Recognition of a peptidase M15A domain protein by a nanobody

The target is a bacterial peptidase M15A C-terminal domain-containing protein.

Target sequence: MITLTEYYMGRDREFPEEFEGANVEHNAKFLLHQVNGLLKSLNIDNVEVRSGWRPRVINEKVGGSSRSYHIVGRAIDIADPLGGLGIILSQNPEKLRAHQLWLEDPQKTKTWVHLDNGIRKDRESRIFLP

Starting nanobody, numbered sequentially rather than by an antibody scheme: QVQLVESGGGLVQPGGSLRLSCAASGFTLSSYIIGWFRQDPGKEREFVAALNGIIGRTAYADSVKGRFTISRDNAKNTLYLQMNNPKPEDTAVYYCARIGFLTSLSSLGDIDYWGQGTQVTVSS

This is the structural model for those sequences.
């Protein structure tokens, strides 16, 4: 199970005013409820957070979009160095839907999976293109 | 019944080469992630290399990049580890494993099955 501490990566203490101003704690609690529910439904216990909450400075450093859901605590990147998790998630769109999650196309992310609870036009696959 | 049987271990000189084999039965390598881990006495097993049989992607621990190569022969349902330019710190028991998934190269991940291991000793 992913914890808020793992999700924040210490950035909540480093950027406390942005953390409060963007309502990150509320958004992150909801996101992790959805993500941990998804992982539990797949019997997945051990994952590594590659990127959690990204304050704007951190988001810019990693080349993230200025509109990234990571900035507001609504997206997570989970490490996937061999692409196995991306395959599992792509094969279970009904579980992505049940937990109200979107998967960025794993062919684009390659060594991580990106999950977010953003608002998009519905697709049966629950996979979006960047 | 799933089985993973390692072979090819032994004594090797620094700078030489050795090839490990892992014969798989009970499943097809092309449908799973398969890899190599190693263990020093008194330590945890550590990741060495893996291959995603579905998409062909490989990954290596930093300590072996450029020296070790993972490969497979689907007709023989066998995974290989070519160990070139081995160093004394490569001395370990090497395990073949079927990996459920791996999200970190510094931890074991979700391991479905382990082989019994084969000893590799690099003379000092």
């Amino acid at each position: 199970m992913i914890t808020l501490t793992e999700y924040y990566m210490g950035r909540d203490r480093e950027f406390p005013e942005e953390f409060e101003g963007a309502n990150v704690e509320h958004n992150a609690k909801f996101l992790l409820h959805q993500v941990n529910g998804l992982l539990k439904s797949l019997n997945i216990d051990n994952v590594e957070v590659r990127s959690g909450w990204r304050p704007r400075v951190i988001n810019e450093k990693v080349g993230g979009s200025s509109r990234s859901y990571h900035i507001v605590g609504r997206a997570i990147d989970i490490a996937d160095p061999l692409g196995g998790l991306g395959i599992i998630l792509s094969q279970n769109p009904e579980k992505l839907r049940a937990h109200q999650l979107w998967l960025e196309d794993p062919q684009k992310t390659k060594t991580w999976v990106h999950l977010d609870n953003g608002i998009r036009k519905d697709r049966e696959s629950r996979i979006f293109l960047p | 019944q799933v089985q993973l049987v390692e072979s090819g271990g032994g004594l090797v000189q620094p700078g030489g080469s050795l090839r490990l084999s892992c014969a798989a039965s009970g499943f097809t390598l092309s449908s799973y992630i398969i890899g190599w881990f190693r263990q020093d006495p008194g330590k945890e097993r550590e990741f060495v290399a893996a291959l995603n049989g579905i998409i062909g992607r490989t990954a290596y621990a930093d300590s072996v990049k450029g020296r070790f190569t993972i490969s497979r022969d689907n007709a023989k349902n066998t995974l290989y580890l070519q160990m070139n330019n081995p160093k004394p710190e490569d001395t370990a028991v090497y395990y073949c494993a079927r990996i459920g998934f791996l999200t970190s190269l510094s931890s074991l991940g979700d391991i479905d099955y382990w082989g019994q291991g084969t000893q590799v000793t690099v003379s000092s």

All structures and outcomes here are computed, so each verdict rests on a prediction and not on an assay.

The first step makes N52→D/R57→E/L102→I in the binder. N52 hydrogen-bonds to the backbone of target L82, R57 and L102 rest against that leucine, and R57 also touches target K110 and bonds to its backbone. The changes likely disfavor complex formation strongly, and the starting design remains the running best. No reliable pose emerges. Carboxylates may be poor substitutes for two hydrogen-bond donors, although no single change is isolated.

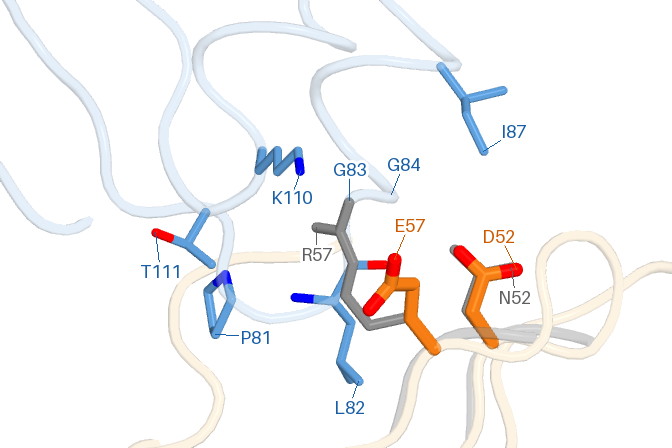
R57→E and N52→D overlaid on the earlier pose, with old side chains gray, new ones orange, and target residues, including L82 and K110, blue. Dashes in these pictures mark polar contacts in a single prediction; the text counts only contacts that most of the models share.

Next comes A50→Y/L102→H, at two positions that both touch target L82. In the presence of these changes, predicted binding appears greatly diminished. The binder cannot be placed with confidence. Tyrosine may crowd the space beside the leucine, and histidine offers a more polar surface than the side chain it replaces.

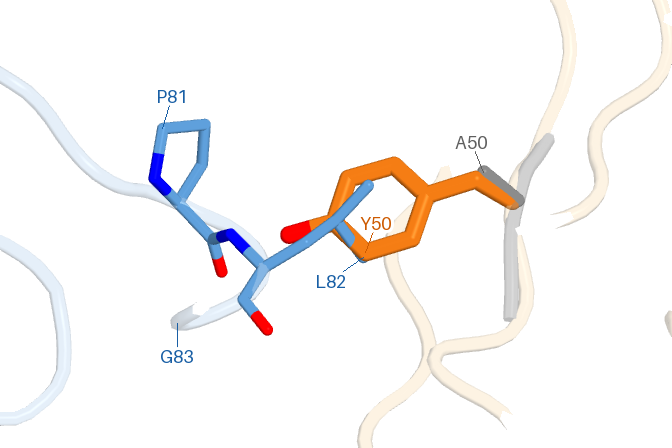
A50→Y overlaid on the earlier pose, beside target P81, L82 and G83.

In N52→L/T58→S/F101→H, the original asparagine bonds to the target's L82 backbone, T58 grazes L82, and F101 lies against target I44. Predicted affinity for the variant goes down. Its contacts are uncertain, but a leucine side chain cannot supply the hydrogen bond, which may contribute.

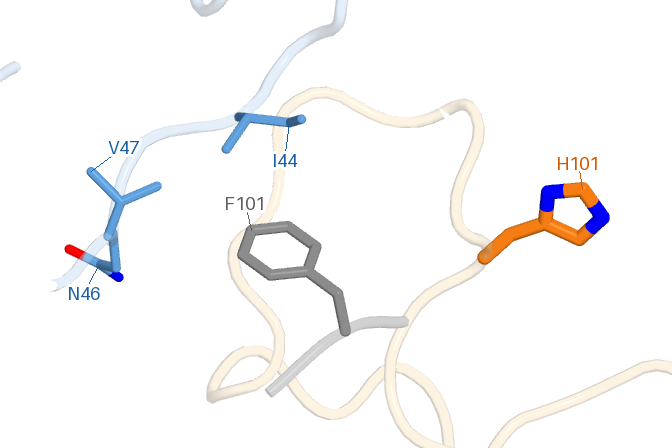
F101→H overlaid on the earlier pose, near target I44, N46 and V47.

A50→E/R57→Q alters two CDR2 neighbors of target L82, of which R57 also reaches target K110. Against the target, this form is predicted to perform far worse than the running best. With no dependable pose to inspect, plausible causes are a charge placed beside a nonpolar side chain and the shorter reach of glutamine.

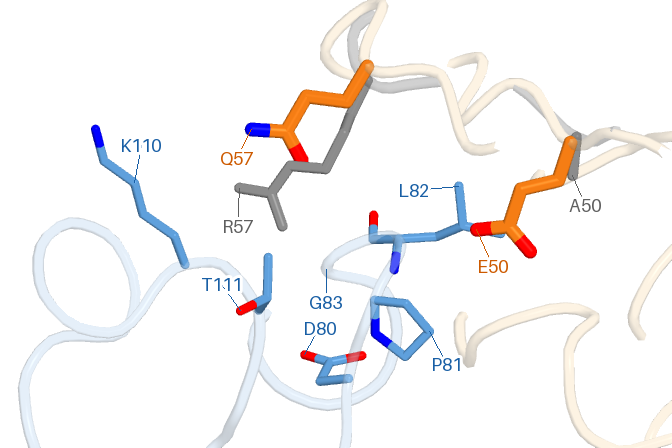
R57→Q and A50→E overlaid on the earlier pose, with target L82 and K110.

A59→I enlarges a single residue whose methyl group meets target L82. The computed effect on binding is unfavorable. The placement of the binder becomes uncertain, suggesting that there is room here for alanine but not for a branched side chain, even a nonpolar one.

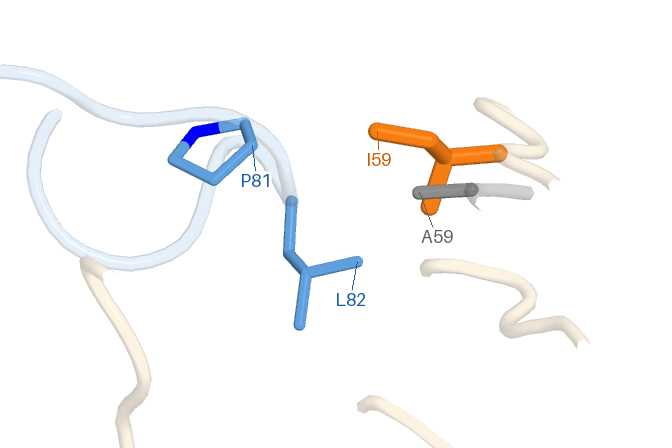
A59→I beside target P81 and L82.

L102→P replaces the CDR3 leucine that leans on target L82. This change likely disfavors complex formation. No clear arrangement is predicted; proline may both give up the leucine's reach and restrict the shape of the loop.

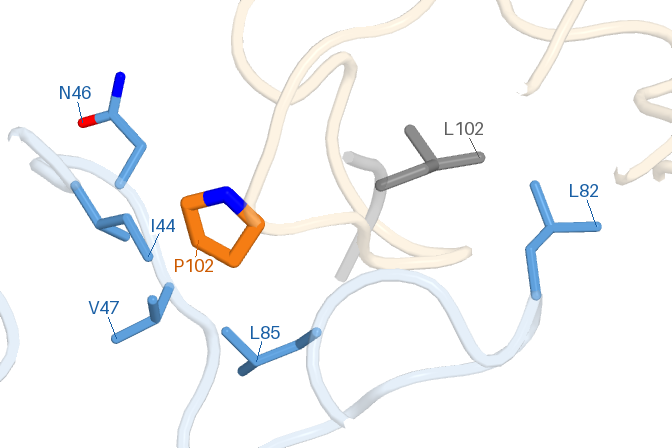
L102→P overlaid on the earlier pose, near target V47, L82 and L85.

A50→P changes only an alanine in contact with target L82. With proline present, modelled binding appears diminished. The pose is unresolved. Proline lacks a backbone NH and could distort the strand leading into CDR2. Like tyrosine and glutamate, it is also larger than alanine.

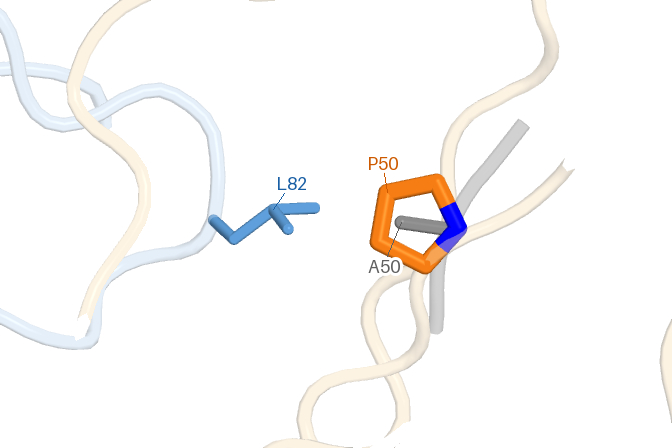
A50→P next to target L82.

The next step is N52→Y/F101→Y/S104→T. On the target, N52 bonds to the L82 backbone, F101 contacts I44, and S104 brushes E48. Predicted affinity goes down sharply. The complex is too uncertain to assign blame, though a bulky ring at binder position 52 would probably struggle to reproduce the asparagine's bond.

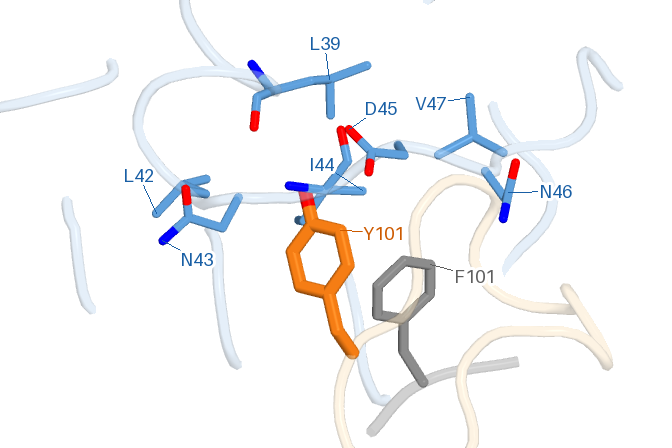
F101→Y overlaid on the earlier pose, near target L42, I44 and V47.

L102→Y puts an aromatic side chain in place of the leucine touching target L82. This form is predicted to perform better than the running best and takes its place. Y102 lies against target I44, N46, V47, I78, A79 and L85, and hydrogen-bonds to the backbones of target E48 and A79. Binder F101 loses target I44, and binder T103 loses target V47. A ring that both covers nonpolar surface and carries a hydroxyl apparently more than repays those losses.

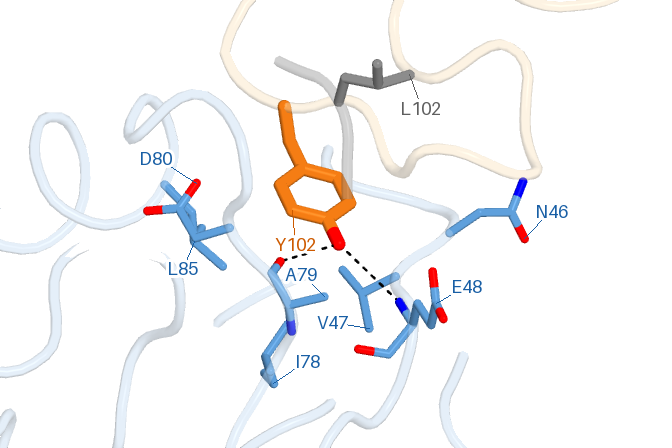
L102→Y, with the old binder overlaid on the new pose, among target V47, E48, A79 and L85.

I34→V/Y102→D/D110→E alters that tyrosine, together with I34, which has no lasting target contact, and D110, which skims target N43. The predicted effect is highly unfavorable. No trustworthy pose remains, plausibly because aspartate removes the ring and brings a charge to a largely nonpolar patch.

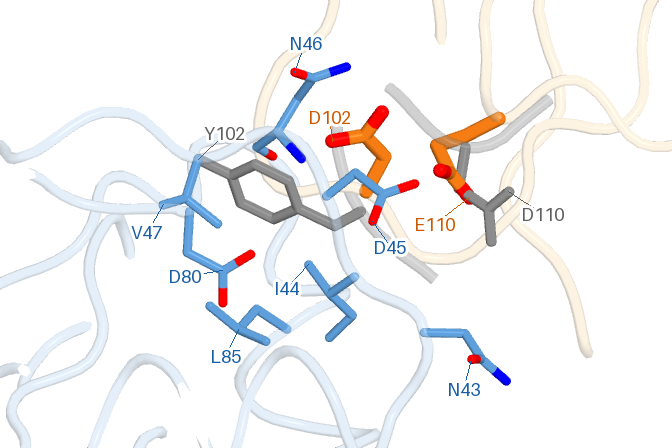
Y102→D and D110→E near target N43, I44, N46 and L85.

G100→A/S107→T/I111→V changes three CDR3 residues, none in steady contact with the target. Together they likely favor complex formation strongly, and all are carried forward. T107 now meets target N46, while A100 and V111 still do not engage the target consistently. Binder F101 gains target G84 and I87, and binder L105 gains target L82. In exchange, binder I54 leaves target I87, and Y102 gives up target V47 and its bond to the E48 backbone. The loop may settle into a better-fitting shape, but the credit cannot be divided.

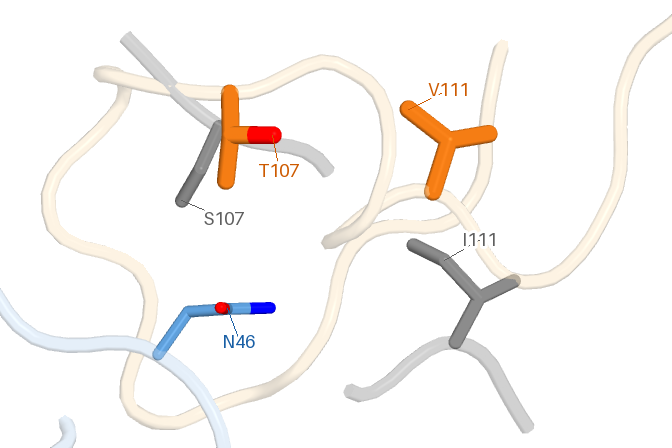
S107→T and I111→V, with target N46.

I99→L/D112→E makes conservative changes at two more CDR3 positions without persistent target contacts. In their presence, predicted binding appears enhanced, and the variant becomes the running best. Neither new residue engages the target steadily, so the contacts do not explain the gain.

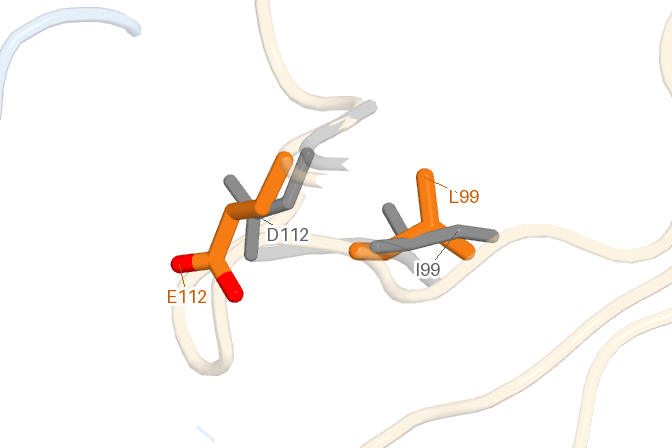
I99→L and D112→E, with no target residue close enough to draw.

Y102→L/D110→K follows. In the running best, Y102 now rests on target I44, L85 and I88 and bonds to the D45 backbone, while D110 hydrogen-bonds to target N46. Predicted affinity falls steeply. The pose shifts: L102 returns to target L82, and binder K110 bonds to the backbone of target N43. Binder F101, T103 and S104 pick up target I44, V47 and E48, respectively, but F101, L105 and T107 lose target I87, L82 and N46. This partial return to the starting arrangement suggests that tyrosine holds CDR3 in place, although the charge reversal may also matter.

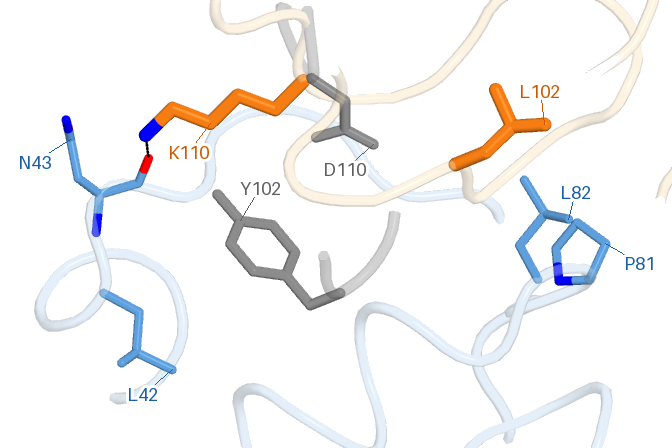
Y102→L and D110→K, with the old binder overlaid on the new pose, near target N43 and L82.

N52→M/Y102→K replaces both the asparagine bonded to the target's L82 backbone and the tyrosine lying against target I44, L85 and I88. Against the target, this form is predicted to perform far worse than the running best. Its position on the target cannot be established. Methionine has no amide to keep the hydrogen bond, and a flexible, charged lysine probably suits the nonpolar patch less than a ring does; either change or both could be responsible.

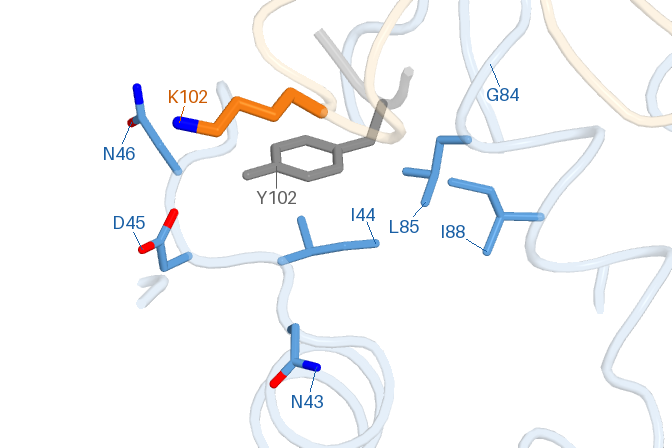
Y102→K near target I44, D45, L85 and I88.

In R57→S/T103→M, the arginine spans target L82 and K110, bonding to the latter's backbone, whereas T103 only grazes target P81 and L82. The computed effect on binding is highly unfavorable. S57 bonds to the L82 backbone, and M103 scarcely reaches P81. Binder F101 gains a backbone-to-backbone bond with target L85, but Y102 loses L85 and binder L105 loses L82. The new bonds probably cannot replace the long arginine's packing and its link to target K110, though methionine may share the cost.

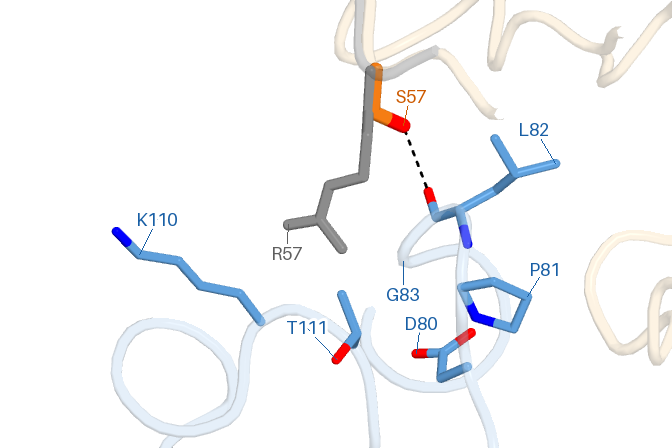
R57→S near target L82, K110 and T111.

I33→L/S106→T changes a CDR1 residue that contacts target L82 and a CDR3 residue that lightly touches target E48. The pair is predicted to disfavor complex formation. L33 keeps the contact, and T106 hydrogen-bonds to E48. Binder N52 and I54 gain packing against target L82 and I87, and F101 forms a backbone bond with target L85. However, binder A59, F101 and Y102 lose target L82, I87 and I88, respectively. The lost nonpolar contacts may outweigh the additions.

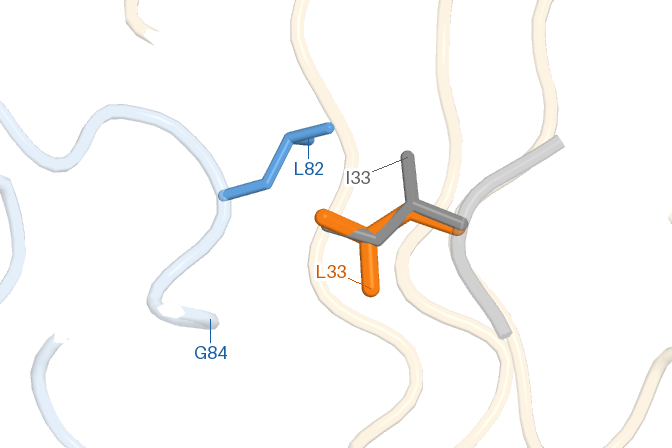
I33→L beside target L82 and G84.

N52→Q/F101→W enlarges the asparagine bonded to the target's L82 backbone and the ring covering target G84, I87 and I88. In the presence of these changes, modelled binding appears greatly diminished. No credible pose results. Both changes preserve chemical character, so the added size may be what the site cannot accept.

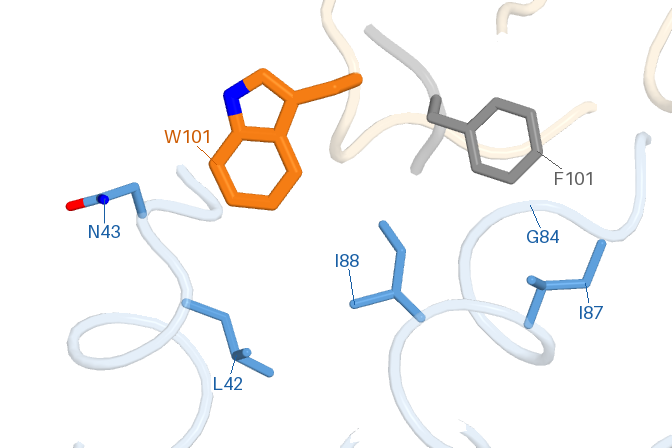
F101→W overlaid on the earlier pose, near target G84, I87 and I88.

The best design overall carries I99→L/G100→A/L102→Y/S107→T/I111→V/D112→E, all in CDR3. It is predicted to bind far better than the starting nanobody, and its interface is modelled with confidence.

Final nanobody: QVQLVESGGGLVQPGGSLRLSCAASGFTLSSYIIGWFRQDPGKEREFVAALNGIIGRTAYADSVKGRFTISRDNAKNTLYLQMNNPKPEDTAVYYCARLAFYTSLSTLGDVEYWGQGTQVTVSS

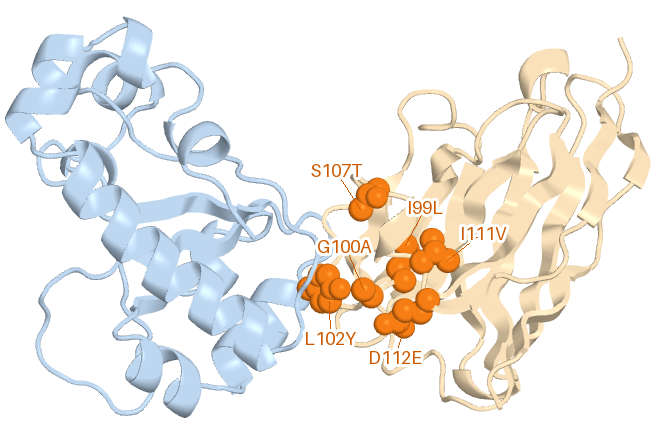
The whole final complex, with the target pale blue, the binder pale orange, and the side chains that differ from the start as orange spheres.

The predictions favor a binder that fits closely around target L82, using I33, A50, R57, A59 and L105. Small side chains appear to suit binder positions 50 and 59. Asparagine at 52 supplies a bond to the target's L82 backbone, and a long arginine at 57 reaches the backbone of target K110. In CDR3, the preferred arrangement has two rings: F101 over target G84, I87 and I88, and Y102 against target I44, L85 and I88, with a bond to the D45 backbone. Binder T107 and D110 flank them by engaging target N46. Conservative changes elsewhere in that loop can help, even without direct contacts.

The same predictions argue against bulk at binder positions 50 and 59, proline at 50 or 102, and charge at 50 or 102. They also discourage replacing N52, R57, F101 or Y102, although much of that evidence comes from combined changes. An added hydrogen bond is not expected to pay when it comes at the cost of nonpolar contact with target L82 and the helix bearing L85, I87 and I88.